A proline in an exposed loop marks one edge of this binding site, offering a small nonpolar ring beside a stretch of helical surface. The target is a VapC family toxin of a type II toxin-antitoxin system from Campylobacterales, and the binder is a helical miniprotein of 72 residues. All structures and effects on binding described here were computed, not measured, and may be mistaken.

Target sequence: MLGNRKVFVDTCIVIEYLKDNLSLQKSNCYINHIVLMELYIGAKNKQDLKEIKSKLQGFKLLQTNQEIINLSTQIIEHFSLSHNAKIQDAIIASTCLINSLPIATYNIKDFRYIPNLEIVG

Starting binder: SPEAYVRRNYLKSVEAYVAEAKKDGASEELLQAGADVFATIAKYRLKRLGVYVDDEEKEKLRQAFLKIAHEQ

Co-folded model of the target and the binder:
């Protein structure tokens, strides 16, 4: 449970919410377009996509801007070879870092090497 | 002030990161990467407060990281 703390929620956490395996106070939960795209790619058909969009109502959507992309590029430059940094994770991490938000995720290995990123859950 | 908070938080976060990284045996290359990333984060957080950080000021932030990293 993430409590009342404002937090960016990674795709894996949103999936568990969509499955009714955990509850979230969506007014405290932030996502970005990377999370949206990953969820939409997972839709099985148009009806499933419609249901996903409906259940995502209430999450706060952070915009991606050039500063987030610039920081993401720097993360990839420094960590792709050493830590297999992935583009989607770099953009998610940069969104968190620039917005001063912790990330809730089960994918600790994918994020813990990223400087200054606080991981919860 | 919000700017003062961001600047104090920068140093506090650097100290915590460097201590953990050195405990784990961080290379100089990893410390240089951390310096670059931390300075970039600080620049963009300050910009959101209306505080412009030019290349010279960003370099001062990066050097503040490295000073802490090399002193511990």
């Amino acid at each position: 449970m993430l409590g009342n703390r404002k937090v960016f929620v990674d795709t894996c956490i949103v999936i568990e919410y969509l499955k009714d395996n955990l509850s979230l106070q969506k007014s405290n939960c932030y996502i970005n377009h990377i999370v949206l795209m990953e969820l939409y790619i997972g839709a099985k058909n148009k009806q499933d996509l419609k249901e996903i969009k409906s259940k995502l109502q209430g999450f706060k959507l952070l915009q991606t801007n050039q500063e987030i992309i610039n920081l993401s590029t720097q993360i990839i430059e420094h960590f792709s070879l050493s830590h297999n940094a992935k583009i989607q994770d770099a953009i998610i991490a940069s969104t968190c870092l620039i917005n001063s938000l912790p990330i809730a995720t089960y994918n600790i290995k994918d994020f813990r090497y990223i400087p200054n990123l606080e991981i919860v859950g | 002030s919000p700017e003062a908070y961001v600047r104090r938080n920068y140093l506090k976060s650097v100290e915590a990161y460097v201590a953990e990284a050195k405990k784990d045996g961080a290379s100089e290359e990893l410390l240089q990467a951390g310096a670059d990333v931390f300075a970039t984060i600080a620049k963009y957080r300050l910009k959101r407060l209306g505080v412009y950080v030019d290349d010279e000021e960003k370099e001062k932030l990066r050097q503040a990281f490295l000073k802490i990293a090399h002193e511990q």

In the starting model, the binder's second helix made most of the contacts, running from the target's His78 and Phe79 past Leu71 and Leu97 to Glu67 and Ile98. The proline, Pro115, touched both the first and second helices.

## Mutant 1: positions 37, 38 and 48

Leucine in place of Val37, methionine in place of Phe38 and serine in place of Arg48, all in the binder's second helix, were predicted to be strongly deleterious. Val37 and Phe38 had lain against the target's Pro115, while Arg48 had touched Ile98 and hydrogen-bonded to Asn99. The mutant could not be placed reliably on the target, and no single substitution could be blamed.

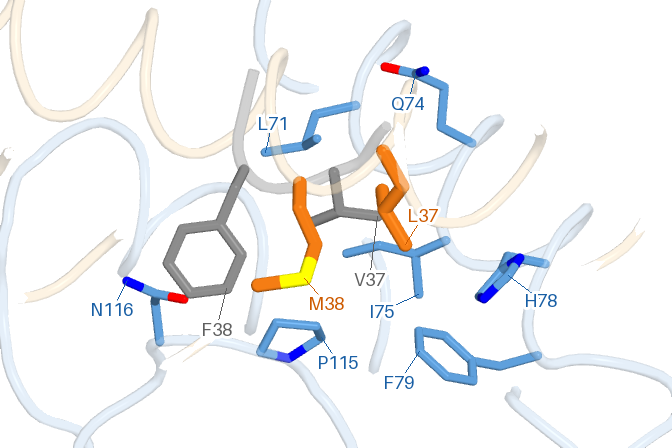
Leucine at 37 and methionine at 38 near the target's Gln74, Pro115 and Asn116, with old side chains gray, new ones orange and target residues blue. Dashes in these pictures mark polar contacts in a single prediction; only those that persist from model to model count as bonds in the text.

## Mutant 2: positions 11, 38 and 69

With arginine in place of Leu11, leucine in place of Phe38 and serine in place of Ala69, one in each binder helix, the modelled interface improved. Leu38 kept the contact with the target's Pro115 but left Asn116, which the binder's Ser13 now touched. Positions 11 and 69 made no lasting target contact before or after. The credit could not be divided, and all three were carried forward in the best design so far.

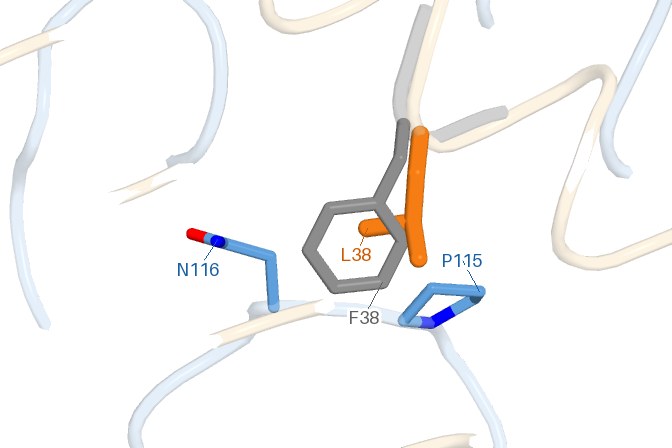
Leucine in place of Phe38, beside the target's Pro115 and Asn116.

## Mutant 3: position 44

Tryptophan in place of Tyr44, in the second helix, was expected to hurt badly. The tyrosine had rested against the target's Glu67, Asn70 and Ile98, with a hydrogen bond to Asn70. The mutant had no dependable bound structure, perhaps because the double ring was too bulky for this space.

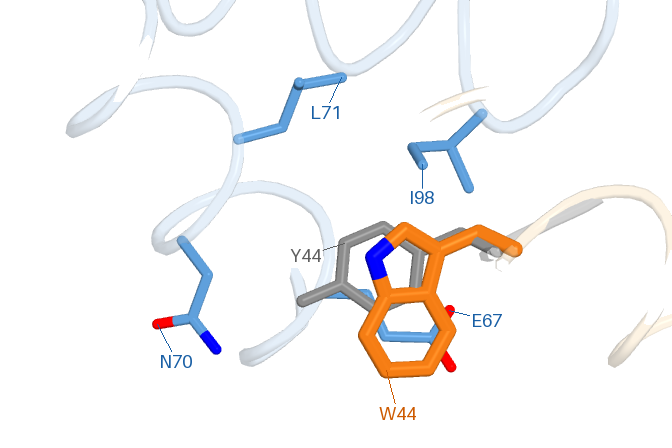
Tryptophan in place of Tyr44, among the target's Glu67, Asn70, Leu71 and Ile98.

## Mutant 4: positions 37 and 45

The modelled interface deteriorated sharply with histidine in place of Val37 and serine in place of Arg45. Both sat in the second helix, where the valine had touched the target's Pro115 and the arginine had hydrogen-bonded to Ser100, Asn116 and the backbone of Leu97. No trustworthy complex emerged. A polar ring may suit the proline poorly, and serine lacks arginine's reach, so either could have been responsible.

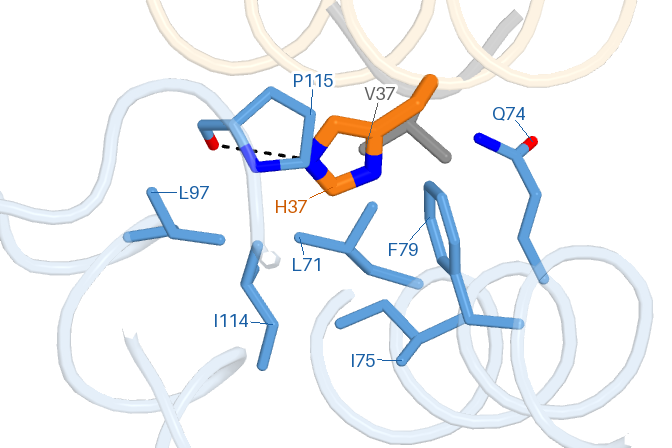
Histidine in place of Val37, near the target's Gln74, Phe79 and Pro115.

## Mutant 5: position 44

Phenylalanine in place of Tyr44 was predicted to be beneficial, and this mutant became the best design so far. The ring stayed against the target's Glu67 and Ile98 but, lacking a hydroxyl, gave up Asn70. In the binder's first helix, Tyr17 gained a contact with the target's Phe79, and Glu20 formed a salt bridge with Arg112. The gain may therefore have come from a shift in how the whole binder sat.

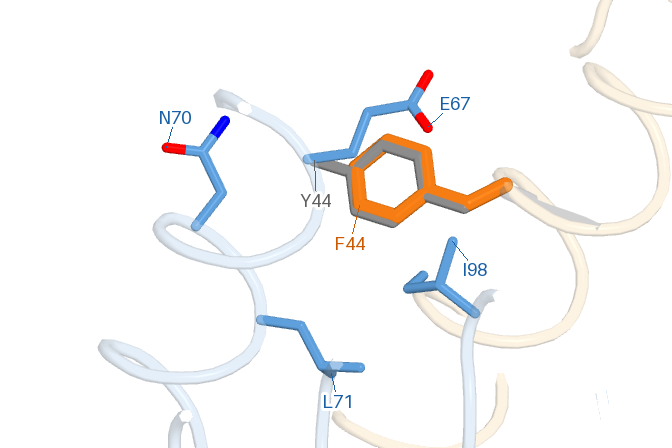
Phenylalanine in place of Tyr44, among the target's Glu67, Asn70, Leu71 and Ile98.

## Mutant 6: position 38

Phenylalanine in place of Leu38, a return to the starting residue, was expected to hurt greatly. The leucine had lain against the target's Pro115, and without it the binder's position became uncertain. This isolated substitution suggested that leucine fitted beside the loop better than a larger, rigid ring.

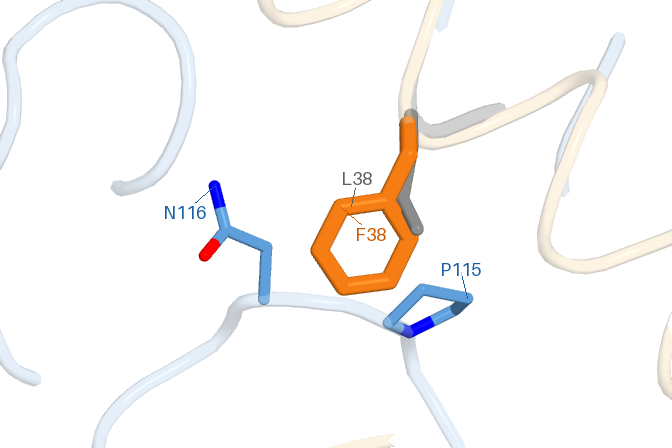
Phenylalanine in place of Leu38, beside the target's Pro115 and Asn116.

## Mutant 7: position 4

Glutamate in place of Ala4, early in the first helix, was predicted to be highly deleterious. Neither residue held a contact with the target. Yet farther along that helix, Tyr17, Glu20 and Asp24 lost contacts with the target's Phe79, Arg112 and His83, respectively. The contacts did not reveal how so distant a substitution acted.

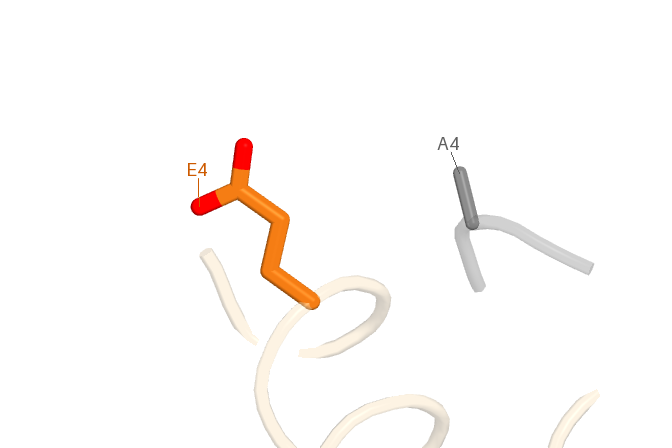
Glutamate in place of Ala4, with the old binder overlaid on the new pose and no target residue near enough to draw.

## Mutant 8: position 32

With glutamate in place of Gln32, in the second helix, the modelled interface deteriorated markedly. The glutamine had made no persistent target contact, and the glutamate only grazed His78. Meanwhile the binder's Tyr17 left Phe79, and its Glu20 lost the salt bridge to Arg112. The added charge seemed to gain little locally, though why it disturbed the first helix was unclear.

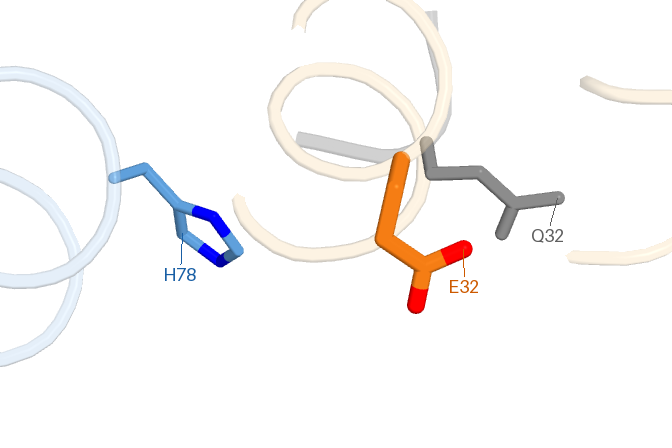
Glutamate in place of Gln32, near the target's His78.

## Mutant 9: positions 32 and 44

Glutamate in place of Gln32 together with tyrosine in place of Phe44 was expected to hurt. Tyr44 recovered the hydrogen bond to the target's Asn70, and Glu32 again just brushed His78, but the first helix still lost Phe79 and Arg112. The setback was smaller than with Glu32 alone, suggesting that tyrosine could be useful in some settings.

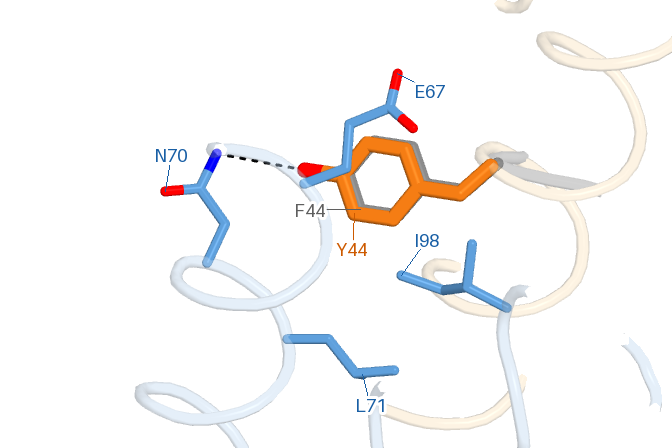
Tyrosine in place of Phe44, among the target's Glu67, Asn70, Leu71 and Ile98.

## Mutant 10: positions 30 and 48

Phenylalanine in place of Leu30 and glycine in place of Arg48, toward opposite ends of the second helix, were predicted to be severely deleterious. Leu30 had lightly touched the target's Phe79, Ser82 and His83, and Arg48 had lain along Ile98. No credible bound arrangement remained. The new ring may have crowded its neighbours, or glycine, which has no side chain, may have loosened the helix.

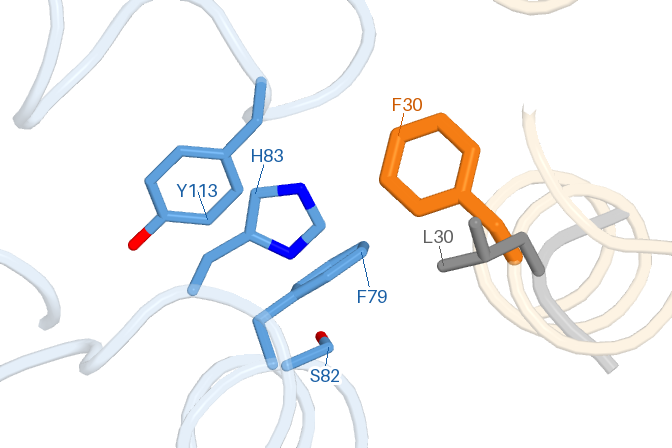
Phenylalanine in place of Leu30, near the target's Phe79, Ser82 and His83.

## Mutant 11: positions 20 and 36

The modelled interface deteriorated greatly with aspartate in place of Glu20, in the first helix, and lysine in place of Asp36, in the second. Glu20 had touched the target's Tyr113 and paired with Arg112, while Asp36 had hydrogen-bonded to Gln74 and His78. The mutant could not be docked with confidence. Shortening one acid and reversing the other's charge could each have broken these polar links.

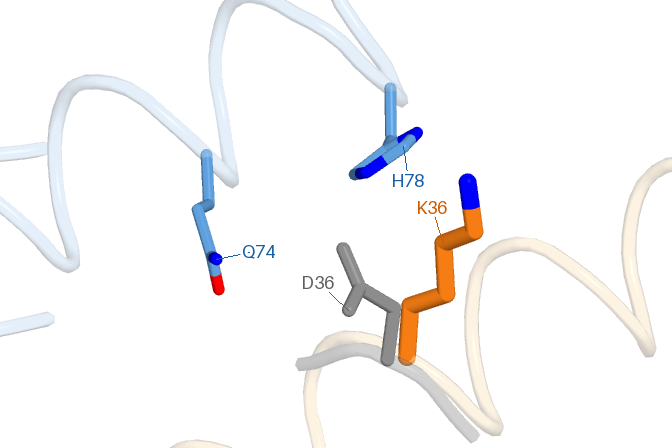
Lysine in place of Asp36, beside the target's Gln74 and His78.

## Mutant 12: positions 24 and 40

Arginine in place of Asp24, in the first helix, and valine in place of Thr40, in the second, were expected to hurt substantially. Asp24 had hydrogen-bonded to the target's His83, and Thr40 had combined packing against Leu71 with a hydrogen bond to Gln74. The resulting complex was too uncertain to interpret. Valine has threonine's shape without its hydroxyl, and arginine is a poor stand-in for an acid, so both were plausible causes.

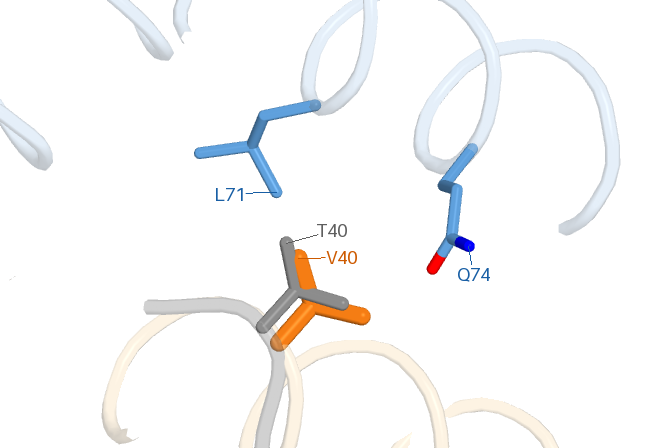
Valine in place of Thr40, beside the target's Leu71 and Gln74.

## Mutant 13: position 41

Threonine in place of Ile41, midway along the second helix, was predicted to be strongly deleterious. Isoleucine had spanned the target's Leu71 and Leu97, whereas threonine reached only Leu97. The binder made new contacts with Asn116 and Glu67 but lost those with Phe79 and Arg112. The smaller, polar side chain probably left this hydrophobic patch poorly covered.

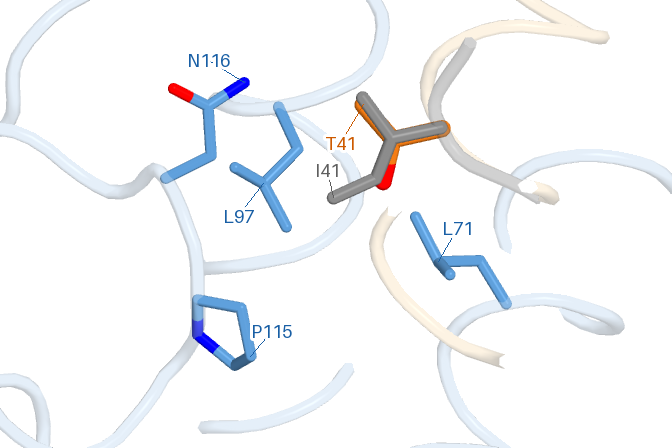
Threonine in place of Ile41, near the target's Leu71, Leu97 and Pro115.

## Mutant 14: positions 44 and 49

With tyrosine in place of Phe44 and lysine in place of Leu49, both in the second helix, the modelled interface improved, and the pair was carried forward in the best design so far. Tyr44 kept the contacts with the target's Glu67 and Ile98 and added the hydrogen bond to Asn70. Position 49 made no lasting target contact with either residue. Because removing the same hydroxyl had been favorable earlier, the hydrogen bond alone was an unconvincing explanation, and Lys49 may have contributed indirectly.

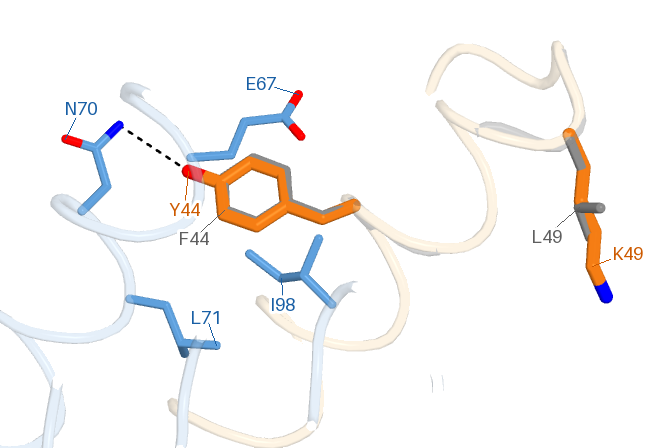
Tyrosine at 44 and lysine at 49, with the target's Glu67, Asn70, Leu71 and Ile98.

## Mutant 15: position 17

Isoleucine in place of Tyr17, in the first helix, was expected to hurt. Tyrosine had touched both Phe79 and Pro115 of the target, but isoleucine kept only the proline. The binder's Glu20 and Asp24 also lost contacts with Arg112 and His83. The longer aromatic side chain seemed to help seat this helix.

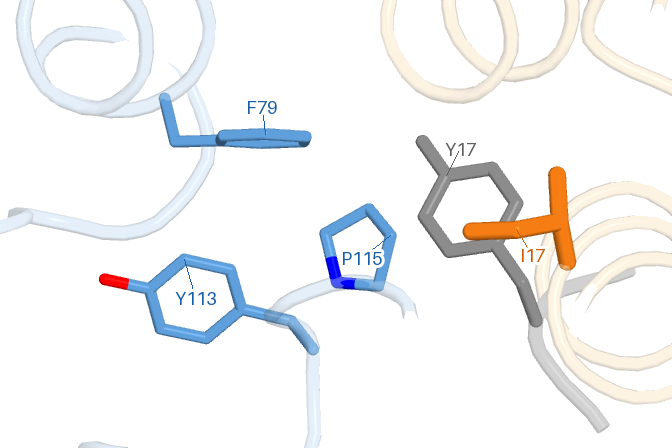
Isoleucine in place of Tyr17, near the target's Phe79, Tyr113 and Pro115.

## Mutant 16: position 38

Phenylalanine in place of Leu38, now alongside Tyr44 and Lys49, was again predicted to be highly deleterious. The ring touched the target's Asn116 as well as Pro115, but the binder's Ser13, Tyr17 and Glu20 lost contacts with Asn116, Phe79 and Arg112, respectively. Its bulk probably displaced the first helix, so a local gain came at a wider cost.

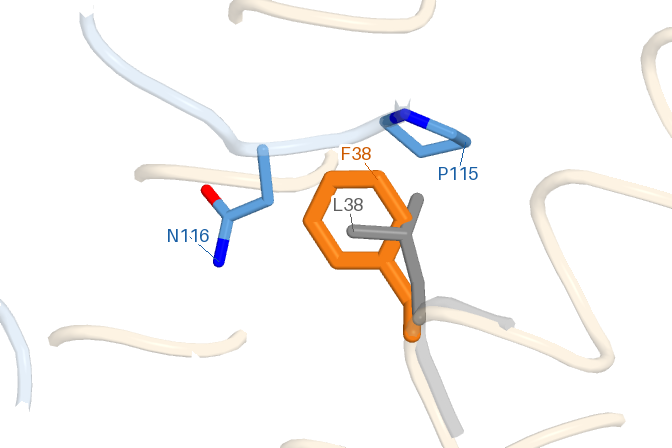
Phenylalanine in place of Leu38, beside the target's Pro115 and Asn116.

## Mutant 17: position 48

Lysine in place of Arg48, late in the second helix, was predicted to be neutral. It preserved the hydrogen bond to the target's Asn99 but not the packing against Ile98. Either long, basic side chain apparently served here, and the arginine was retained.

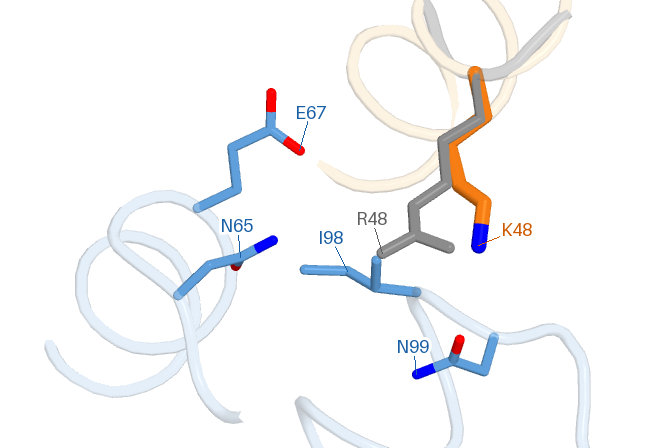
Lysine in place of Arg48, near the target's Glu67, Ile98 and Asn99.

## The resulting design

The best design overall was mutant 14, which carried Arg11, Leu38, Lys49 and Ser69 and had returned to the original Tyr44. Its modelled interface was confidently placed and greatly improved over the start.

Final binder: SPEAYVRRNYRKSVEAYVAEAKKDGASEELLQAGADVLATIAKYRLKRKGVYVDDEEKEKLRQAFLKISHEQ

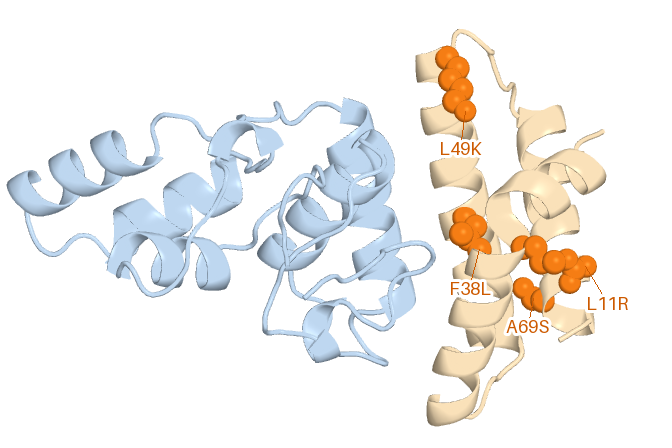
The whole final complex, with the target pale blue, the binder pale orange and the side chains that differ from the start as orange spheres.

## What the predictions favored

The predictions favored a hydrophobic centre with closely matched side chains: the binder's Ile41 across the target's Leu71 and Leu97, Val37 and Leu38 against Pro115, and Tyr17 spanning Pro115 and Phe79. Position 44 suited a single aromatic ring, tyrosine or phenylalanine depending on the rest of the sequence. Position 48 accepted arginine or lysine facing Asn99.

Around this centre, the favored design paired the binder's Glu20 with Arg112 and Lys47 with Glu67. Its Ser13 hydrogen-bonded to Asn116, Asp24 to His83, Asp36 to Gln74 and His78, Thr40 to Gln74, and Arg45 to the region around Ser100. None of these polar residues was substituted alone, so their individual worth remained uncertain.

The predictions argued against extra bulk (phenylalanine at 38, tryptophan at 44), shorter side chains (isoleucine at 17, threonine at 41) and glutamate at 4 or 32. Many unfavorable mutants lost contacts between the binder's first helix and the target's Phe79 and Arg112, so the predictions favored keeping that helix seated alongside the second.